The target is a killer toxin Kp4 domain-containing protein from Penicillium.

Target sequence: MQLPRLMIRAVALPTAAFALGINCRGSSQCMLVSTSDASEAIQGYIQAAIDTGSGGNFYHEGKQIGCKDSICAFYQSGASGDLNDAITHINNIVNHGCGNCGSDPTQPGNDVSKGELTVNYVSSPTCTNGLCDPA

Starting minibinder: QKKKFELTFKQLKEIFKNLIKKYEKMKGEKIEVGFDLKDEEKLEEFYAFFQEYLEEREDEDEIDTIEFLKAFKEWLKEEKKKQ

This is the structural model for those sequences.
């Protein structure tokens, strides 16, 4: 008799649901629109605002931060923050290679369900190719 | 019935070009496309691939761009074999 029963127990127990971490998920519209490189564009809008002194501008959950056409960045899943926080997350999304749409967790643990900055298609963008008003 | 998106050939061509650019940026390598982007029949085949990809995932609200780009690269590879 072999002792590989311990191996079977170890294999049979992915007890933690794997958290969805940084990702490039979004609406199918993210692929269908003619817009490209929306995350890079919004990264530039956020950085420019920081460079001119607006880094402390605060965006509540769901408030659009910046848009390229109908693709906008906003906090989701309980997250909020200023542009100094947002630039970190948009940088991560851009460096992940997402292009138009994607999400980065705002909390340790690589789990977007506990807070995220997302870039996604919206039906009603609140600004035109630029940074949105925080109010 | 298959879900269809109404797109013009101009829009399909732009989507195709943008997907190529995204993949090349992600991989740091150039892709050689085995057909002319003016070839409307090939763009129709691309459109059919795209619709089938979405149809296979119709129960999902969202699509991952990196996973789609992998599938797109495999589709391009298979289209080259037909040449």
């Amino acid at each position: 008799m072999q002792l590989p029963r311990l191996m079977i127990r170890a294999v049979a127990l992915p007890t933690a649901a794997f958290a969805l971490g940084i990702n490039c998920r979004g609406s199918s519209q993210c692929m269908l629109v003619s817009t490209s490189d929306a995350s890079e564009a919004i990264q530039g809008y956020i950085q420019a605002a920081i460079d001119t002194g607006s880094g402390g501008n605060f965006y509540h959950e769901g408030k659009q931060i910046g848009c390229k056409d109908s693709i906008c960045a906003f906090y989701q899943s309980g997250a909020s923050g200023d542009l100094n926080d947002a630039i970190t997350h948009i940088n991560n999304i851009v460096n992940h290679g997402c292009g138009n749409c994607g999400s980065d967790p705002t909390q340790p643990g690589n789990d977007v369900s506990k807070g995220e900055l997302t870039v996604n298609y919206v039906s009603s963008p609140t600004c035109t190719n630029g940074l949105c008003d925080p109010a | 019935q298959k879900k269809k998106f109404e797109l013009t050939f101009k829009q399909l061509k732009e989507i195709f070009k943008n997907l190529i650019k995204k993949y090349e940026k992600m991989k740091g390598e150039k892709i050689e496309v085995g057909f002319d982007l003016k070839d409307e029949e090939k763009l129709e085949e691309f459109y059919a691939f795209f619709q089938e990809y979405l149809e296979e995932r119709e129960d999902e609200d969202e699509i991952d761009t990196i996973e789609f780009l992998k599938a797109f690269k495999e589709w391009l590879k298979e289209e080259k074999k037909k040449q």

All structures and binding effects here are model predictions, and experiments could show something different.

With I15A+T65I installed, the binder is predicted to be equivalent to the starting design, which remains the template. In helix 1, the smaller A15 still reaches target L32. In helix 3, I65 keeps the contact with target M31 and trades a backbone hydrogen bond to target C24 for packing against it. Binder N18 gains a hydrogen bond to the backbone of target V33, so gains and losses may cancel.

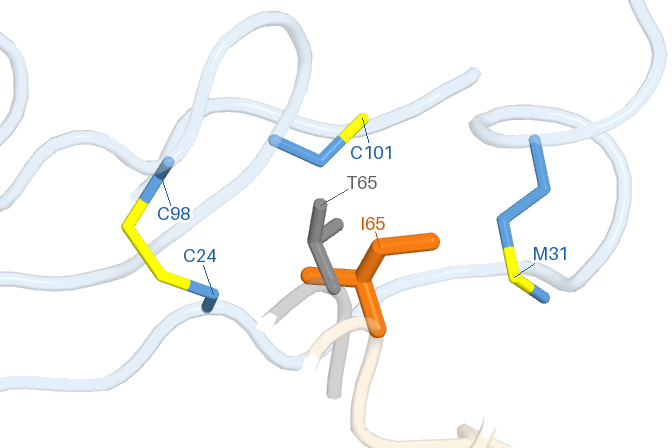
T65I beside target C24, M31, C98 and C101, with the old side chain gray, the new one orange and target residues blue. Dashes in these pictures mark polar contacts in a single prediction; the discussion ignores those that don't recur across predictions.

The F5H variant shows unchanged predicted binding and is set aside. F5, in the N-terminal loop, rests on target L32, whereas the more polar histidine makes no lasting contact. That hydrophobic contact seems dispensable.

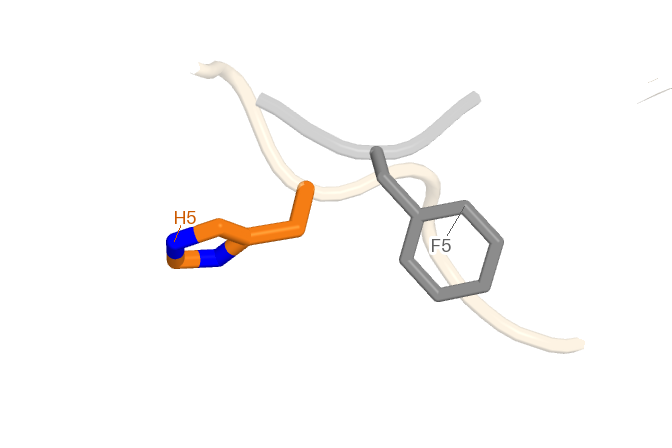
F5H, with the old binder overlaid on the new pose and no target residue near enough to draw.

With I15V+F50M, the binder is expected to bind more tightly, and this becomes the template. V15 stays on target L32, while M50 in helix 2 only grazes target M31 and L32. The smaller side chains may let the binder settle differently: its K22 now hydrogen-bonds to the backbone of target G97 and touches G99, and its L54 meets target S28, although D64 lets go of target C24.

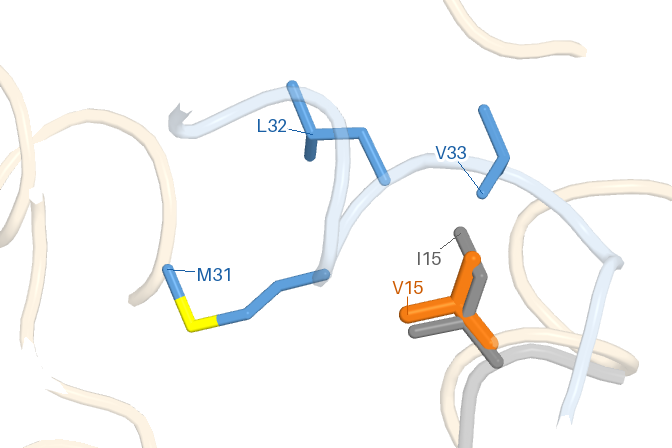
I15V near target M31, L32 and V33.

For L7I+F68L, predicted affinity declines from the template, so both mutations are dropped. Loop position 7 only brushes target L32 either way. L68 in helix 3 still contacts target M31, which T65 now joins, but binder N18, K22 and L54 lose contacts with target S34, G99 and S28, respectively. An aromatic ring may seat the methionine better, though F68L is not tested alone.

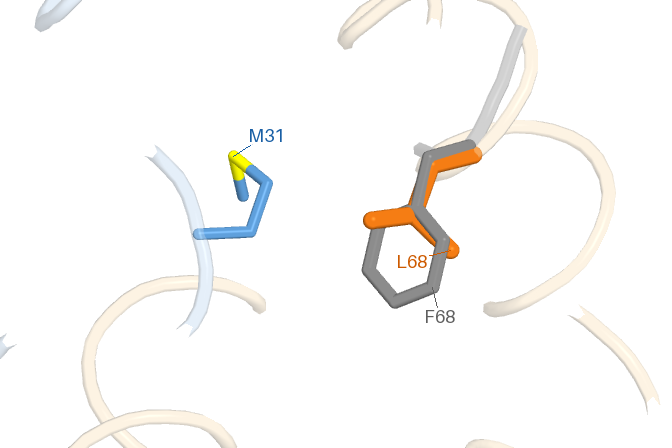
F68L beside target M31.

With F5Y+K25P installed, the modelled binder is inferior, and the template stands. Y5 lies against target L32 as F5 does. P25 gives up the lysine's salt bridge to target E40, and because proline lacks a backbone NH, it may also distort helix 1.

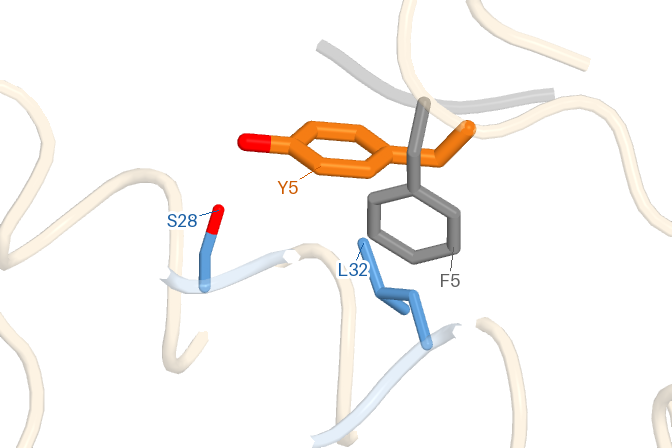
F5Y near target S28 and L32.

The L54F+I63L variant shows better predicted binding and takes over as the template. In helix 2, F54 extends the leucine's contacts with target S28 and L32 to M31, plausibly because a broad ring covers more of this largely nonpolar patch. Loop residue L63 keeps the backbone hydrogen bond to target G26 and the packing on M31, but leaves S28. Binder E60 gains a salt bridge to target R25, while K22 releases target G97 and G99.

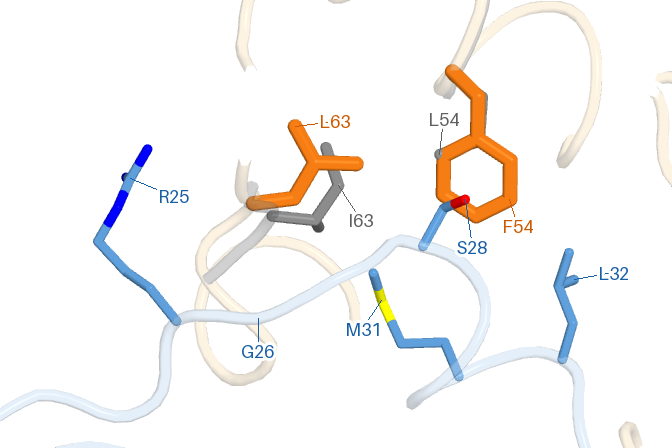
I63L and L54F among target R25, G26, S28, M31 and L32.

With E14Q+F35L, the binder is expected to bind just as tightly, and neither mutation is kept. Q14 in helix 1 picks up a contact with target S34, while loop position 35 stays off the interface. The salt bridge from binder E60 to target R25 disappears with no evident net cost.

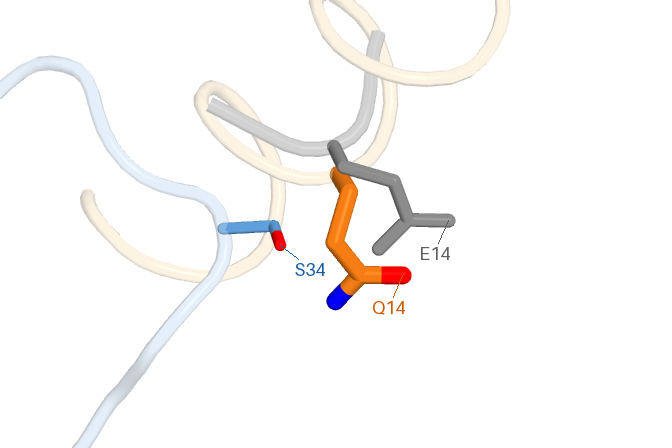
E14Q beside target S34.

For F5Y+K25H, computed affinity falls below that of the template, which is retained. Y5 now slips off target L32, and the shorter, mostly neutral H25 does not maintain the salt bridge to target E40. Binder T65 also leaves target M31. Both variants that replace K25 also carry F5Y, so the lysine's share of the loss is uncertain.

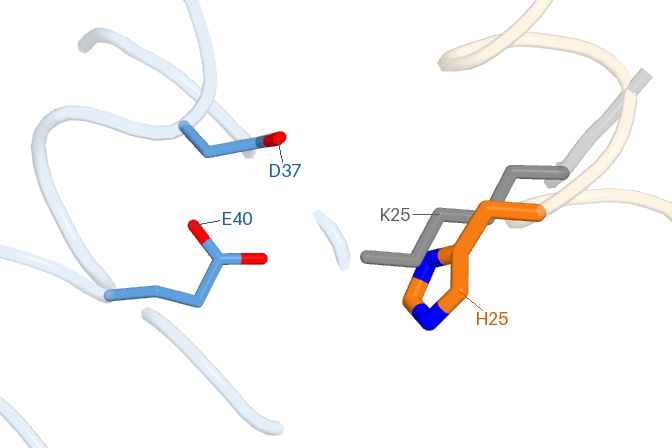
K25H near target D37 and E40.

With F54M+F68G installed, the binder is predicted to be far inferior, and the variant is discarded. In the template, F54 covers target S28, M31 and L32, and F68 also presses on M31. Without these rings, no reliable bound arrangement emerges. The likely cause is lost hydrophobic packing, perhaps compounded by glycine loosening helix 3.

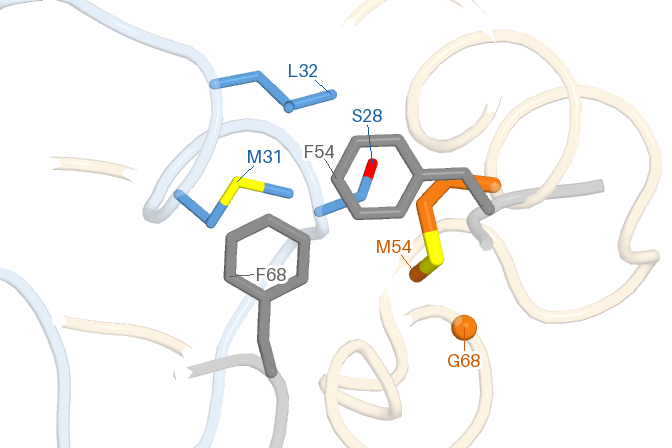
F54M and F68G with target S28, M31 and L32.

The V33L variant shows better modelled binding and becomes the template. This binder loop position has no persistent target contact as either residue, so the effect is presumably indirect. Binder K22 recovers its hydrogen bond to the backbone of target G97, and D64 packs against target R25 as E60 loses its salt bridge there.

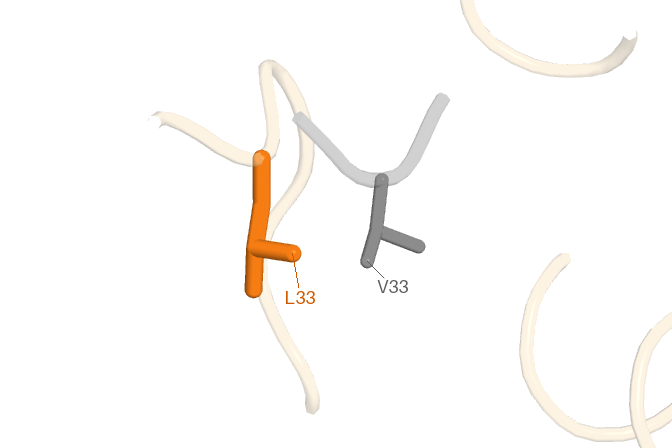
Binder mutation V33L, with no target residue close enough to show.

With K22E+I66V, the binder is expected to bind less tightly, so the template is unchanged. E22 in helix 1 hydrogen-bonds to the backbone of target G99 instead of G97, and binder K21 and K25 form salt bridges with target D37. However, the shorter V66 in helix 3 no longer reaches target C24, and binder E62 stops packing against target R25. The lost packing may outweigh the new charge pairs.

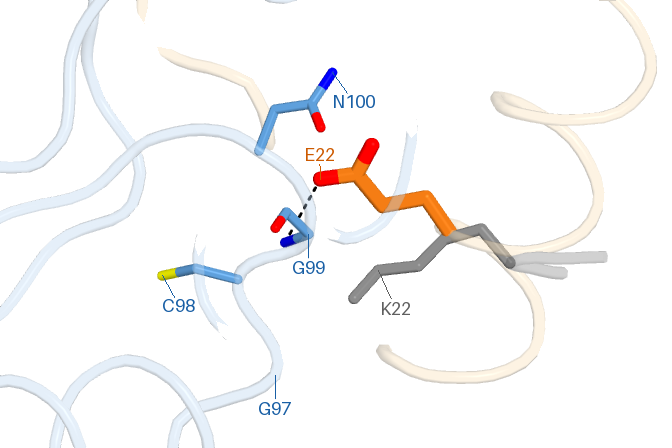
K22E beside target G97, C98, G99 and N100.

For K4V+K22E+M26V+W75H, predicted affinity improves on the template, and all four mutations carry forward. V4 in the N-terminal loop and H75 in helix 3 make no stable target contact. Helix 1 engages more broadly: E22 trades the lysine's hydrogen bond for packing on target C98, V26 and K25 lie against target G97, L19 reaches target M31, and K21 pairs with target D37. This packing seems to offset the loss of polar links from binder N18, K25 and E62 to target S34, E40 and N120, respectively. K22E is evidently tolerated in this setting, but no single mutation can be credited.

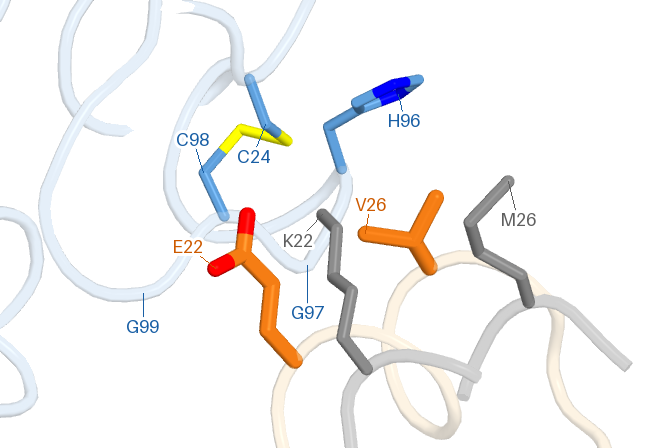
K22E and M26V near target C24 and H96 through G99, with the old binder overlaid on the new pose.

With I20V+Y47R+E58K installed, the binder is predicted to be superior, and it becomes the template. None of these positions, in helix 1, helix 2 and the following loop, holds a target contact before or after, so their own contacts do not explain the gain. The binder's N-terminus does engage: Q1 lies against target Q29 and Y121, and K2 makes a backbone hydrogen bond to Q29. Binder F5 and V15 meanwhile leave target L32.

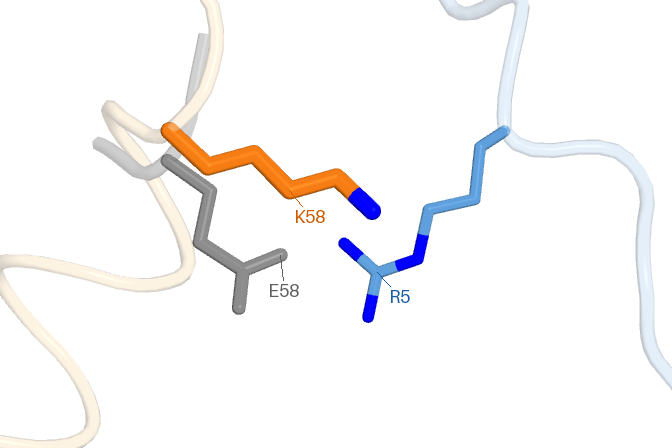
E58K with target R5.

The Q1L+L19I+E22Q variant shows poorer predicted binding and is not adopted. L1 keeps the contacts with target Q29 and Y121, and I19 stays on target M31. Q22, however, leaves target C98 and only skims G97 and G99. A looser hold on that loop is one possible cause, and a nonpolar residue beside target Q29 is another.

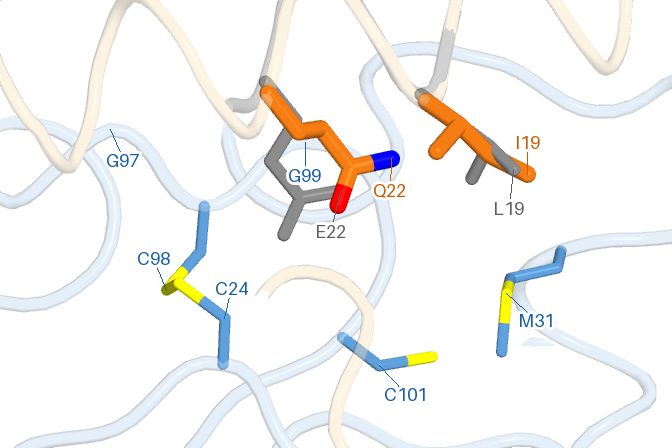
E22Q and L19I near target C24, M31, G97, C98, G99 and C101.

With M50V, the binder is expected to bind about as tightly, and M50 stays in the template. The methionine's faint contact with target L32 disappears, while binder E22 gains a hydrogen bond to the backbone of target G99. Position 50 seems to contribute little directly.

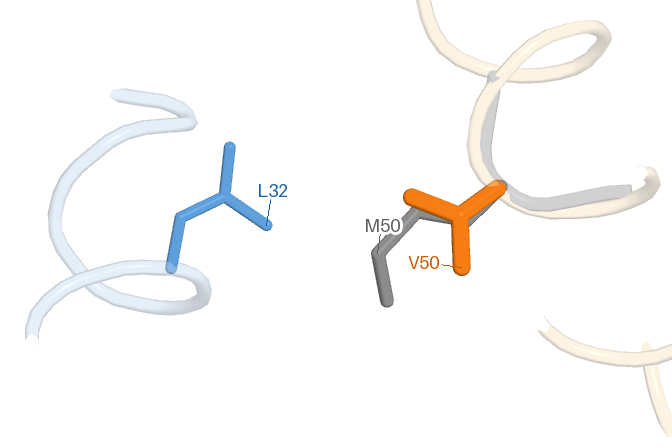
M50V near target L32.

For L63S, computed affinity declines, and the template keeps leucine. Serine preserves the backbone hydrogen bond to target G26 but loses the packing on target S28, and neighboring E62 loses its backbone hydrogen bond to target R25. A bulky nonpolar side chain here probably helps hold the binder loop in register.

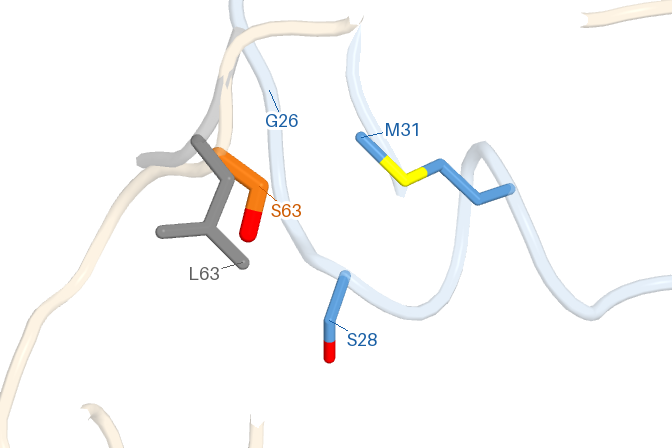
L63S beside target G26, S28 and M31.

With Q1I+V26L installed, the modelled binder is inferior, and both mutations are dropped. I1 still touches target Q29 and Y121. L26 adds target C24 to the valine's contacts with H96 and G97, and binder V15 returns to target L32. These extra contacts do not explain the decline. Leucine may crowd the site, or position 1 may prefer a polar residue, which would also fit the Q1L variant.

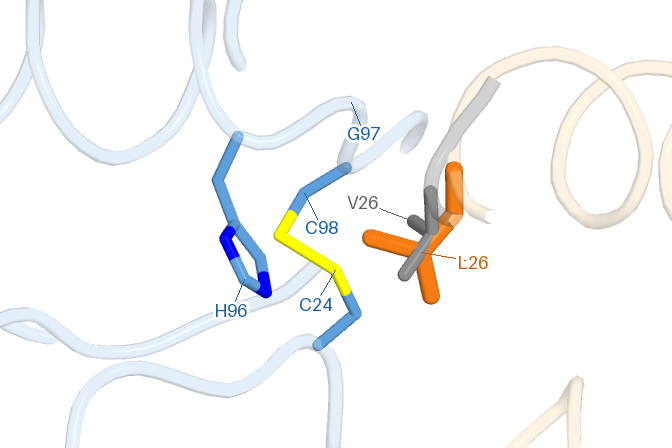
V26L beside target C24, H96, G97 and C98.

The K58E+E62V variant shows much poorer predicted binding and is rejected. Position 58 makes no lasting target contact with either charge. V62 still lies against target R25 and G26, but the salt bridge and backbone hydrogen bond to R25 are gone. Leaving that arginine without its acidic partner is the likeliest cause, although K58E also undoes part of an earlier favorable set.

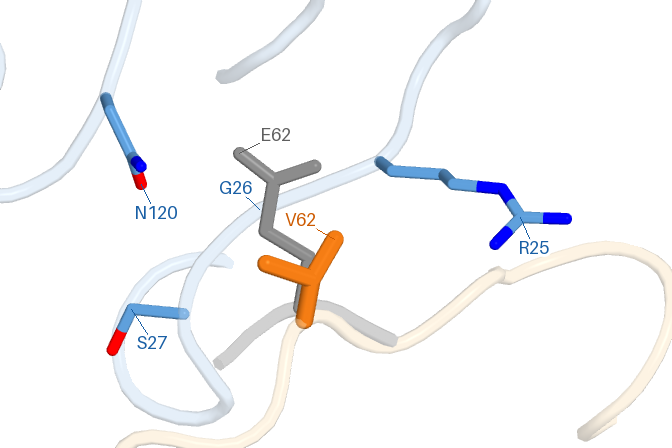
E62V among target R25, G26, S27 and N120.

With K58D+L63E+D64Y, the binder is expected to bind far less tightly, and the template stands. D58 stays clear of the target, but the pose shifts. E63 moves from target G26 and S28 to C24 and R25, Y64 moves from target R25 to S27, S28 and M31, and E62 takes over the backbone pairing with G26. Binder Q1 and K2 lose their hold on target Q29, and K2 also leaves L32. Swapping the loop's nonpolar and acidic positions appears to pull it out of register.

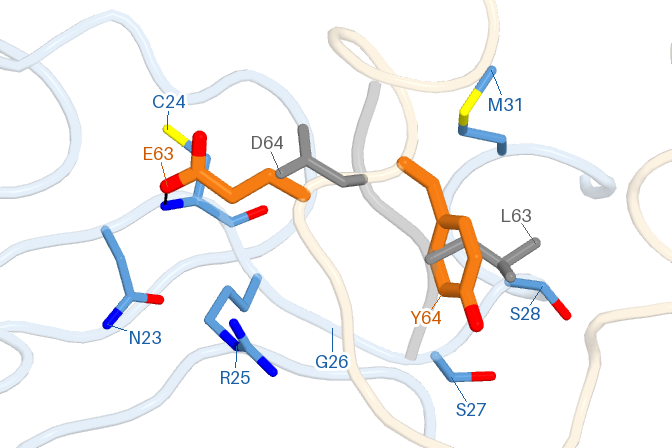
L63E and D64Y near target N23 through S28 and M31, with the old binder overlaid on the new pose.

The best design overall is the template established by I20V+Y47R+E58K. It is predicted to bind far better than the starting design, with a confidently modelled interface.

Final sequence: QKKVFELTFKQLKEVFKNLVKEYEKVKGEKIELGFDLKDEEKLEEFRAFMQEYFEERKDEDELDTIEFLKAFKEHLKEEKKKQ

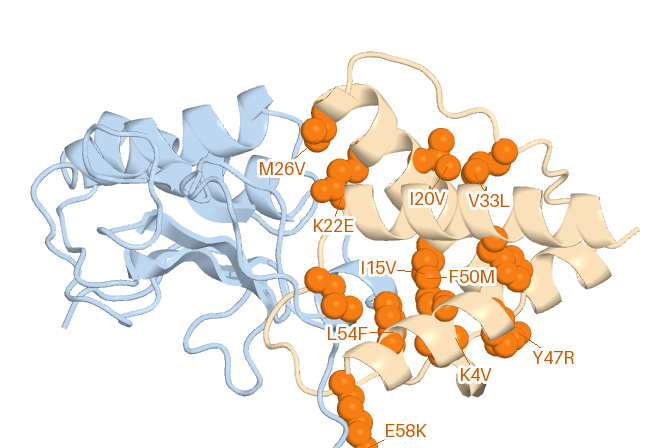
The final complex, with the target pale blue, the binder pale orange and side chains that differ from the start as orange spheres.

The predictions favor a binder that covers target M31 and L32 with hydrophobic side chains. Aromatic F54 and F68 appear central, supported by V15 and L19 on M31 and by K2 and V4 against L32. Along target R25 to S28, they favor an acidic residue at binder position 62 to pair with the arginine, followed by a bulky aliphatic residue at 63 whose backbone bonds to G26, with D64 resting on R25.

At the edges, the favored design places E22, K25 and a compact V26 against target H96 to C98, pairs K21 with target D37, and sets a polar Q1 against target Q29 and Y121. These preferences are less certain because they come from combined mutations. Binder positions 5 and 50 tolerate some change, and L33 is favored without touching the target.

The predictions argue against stripping the rings from 54 and 68, removing the charge at 62, putting a small polar or acidic residue at 63, and, more tentatively, placing proline in helix 1. Extra contacts alone do not reliably improve predicted binding, particularly when they displace the loop from target R25 and G26.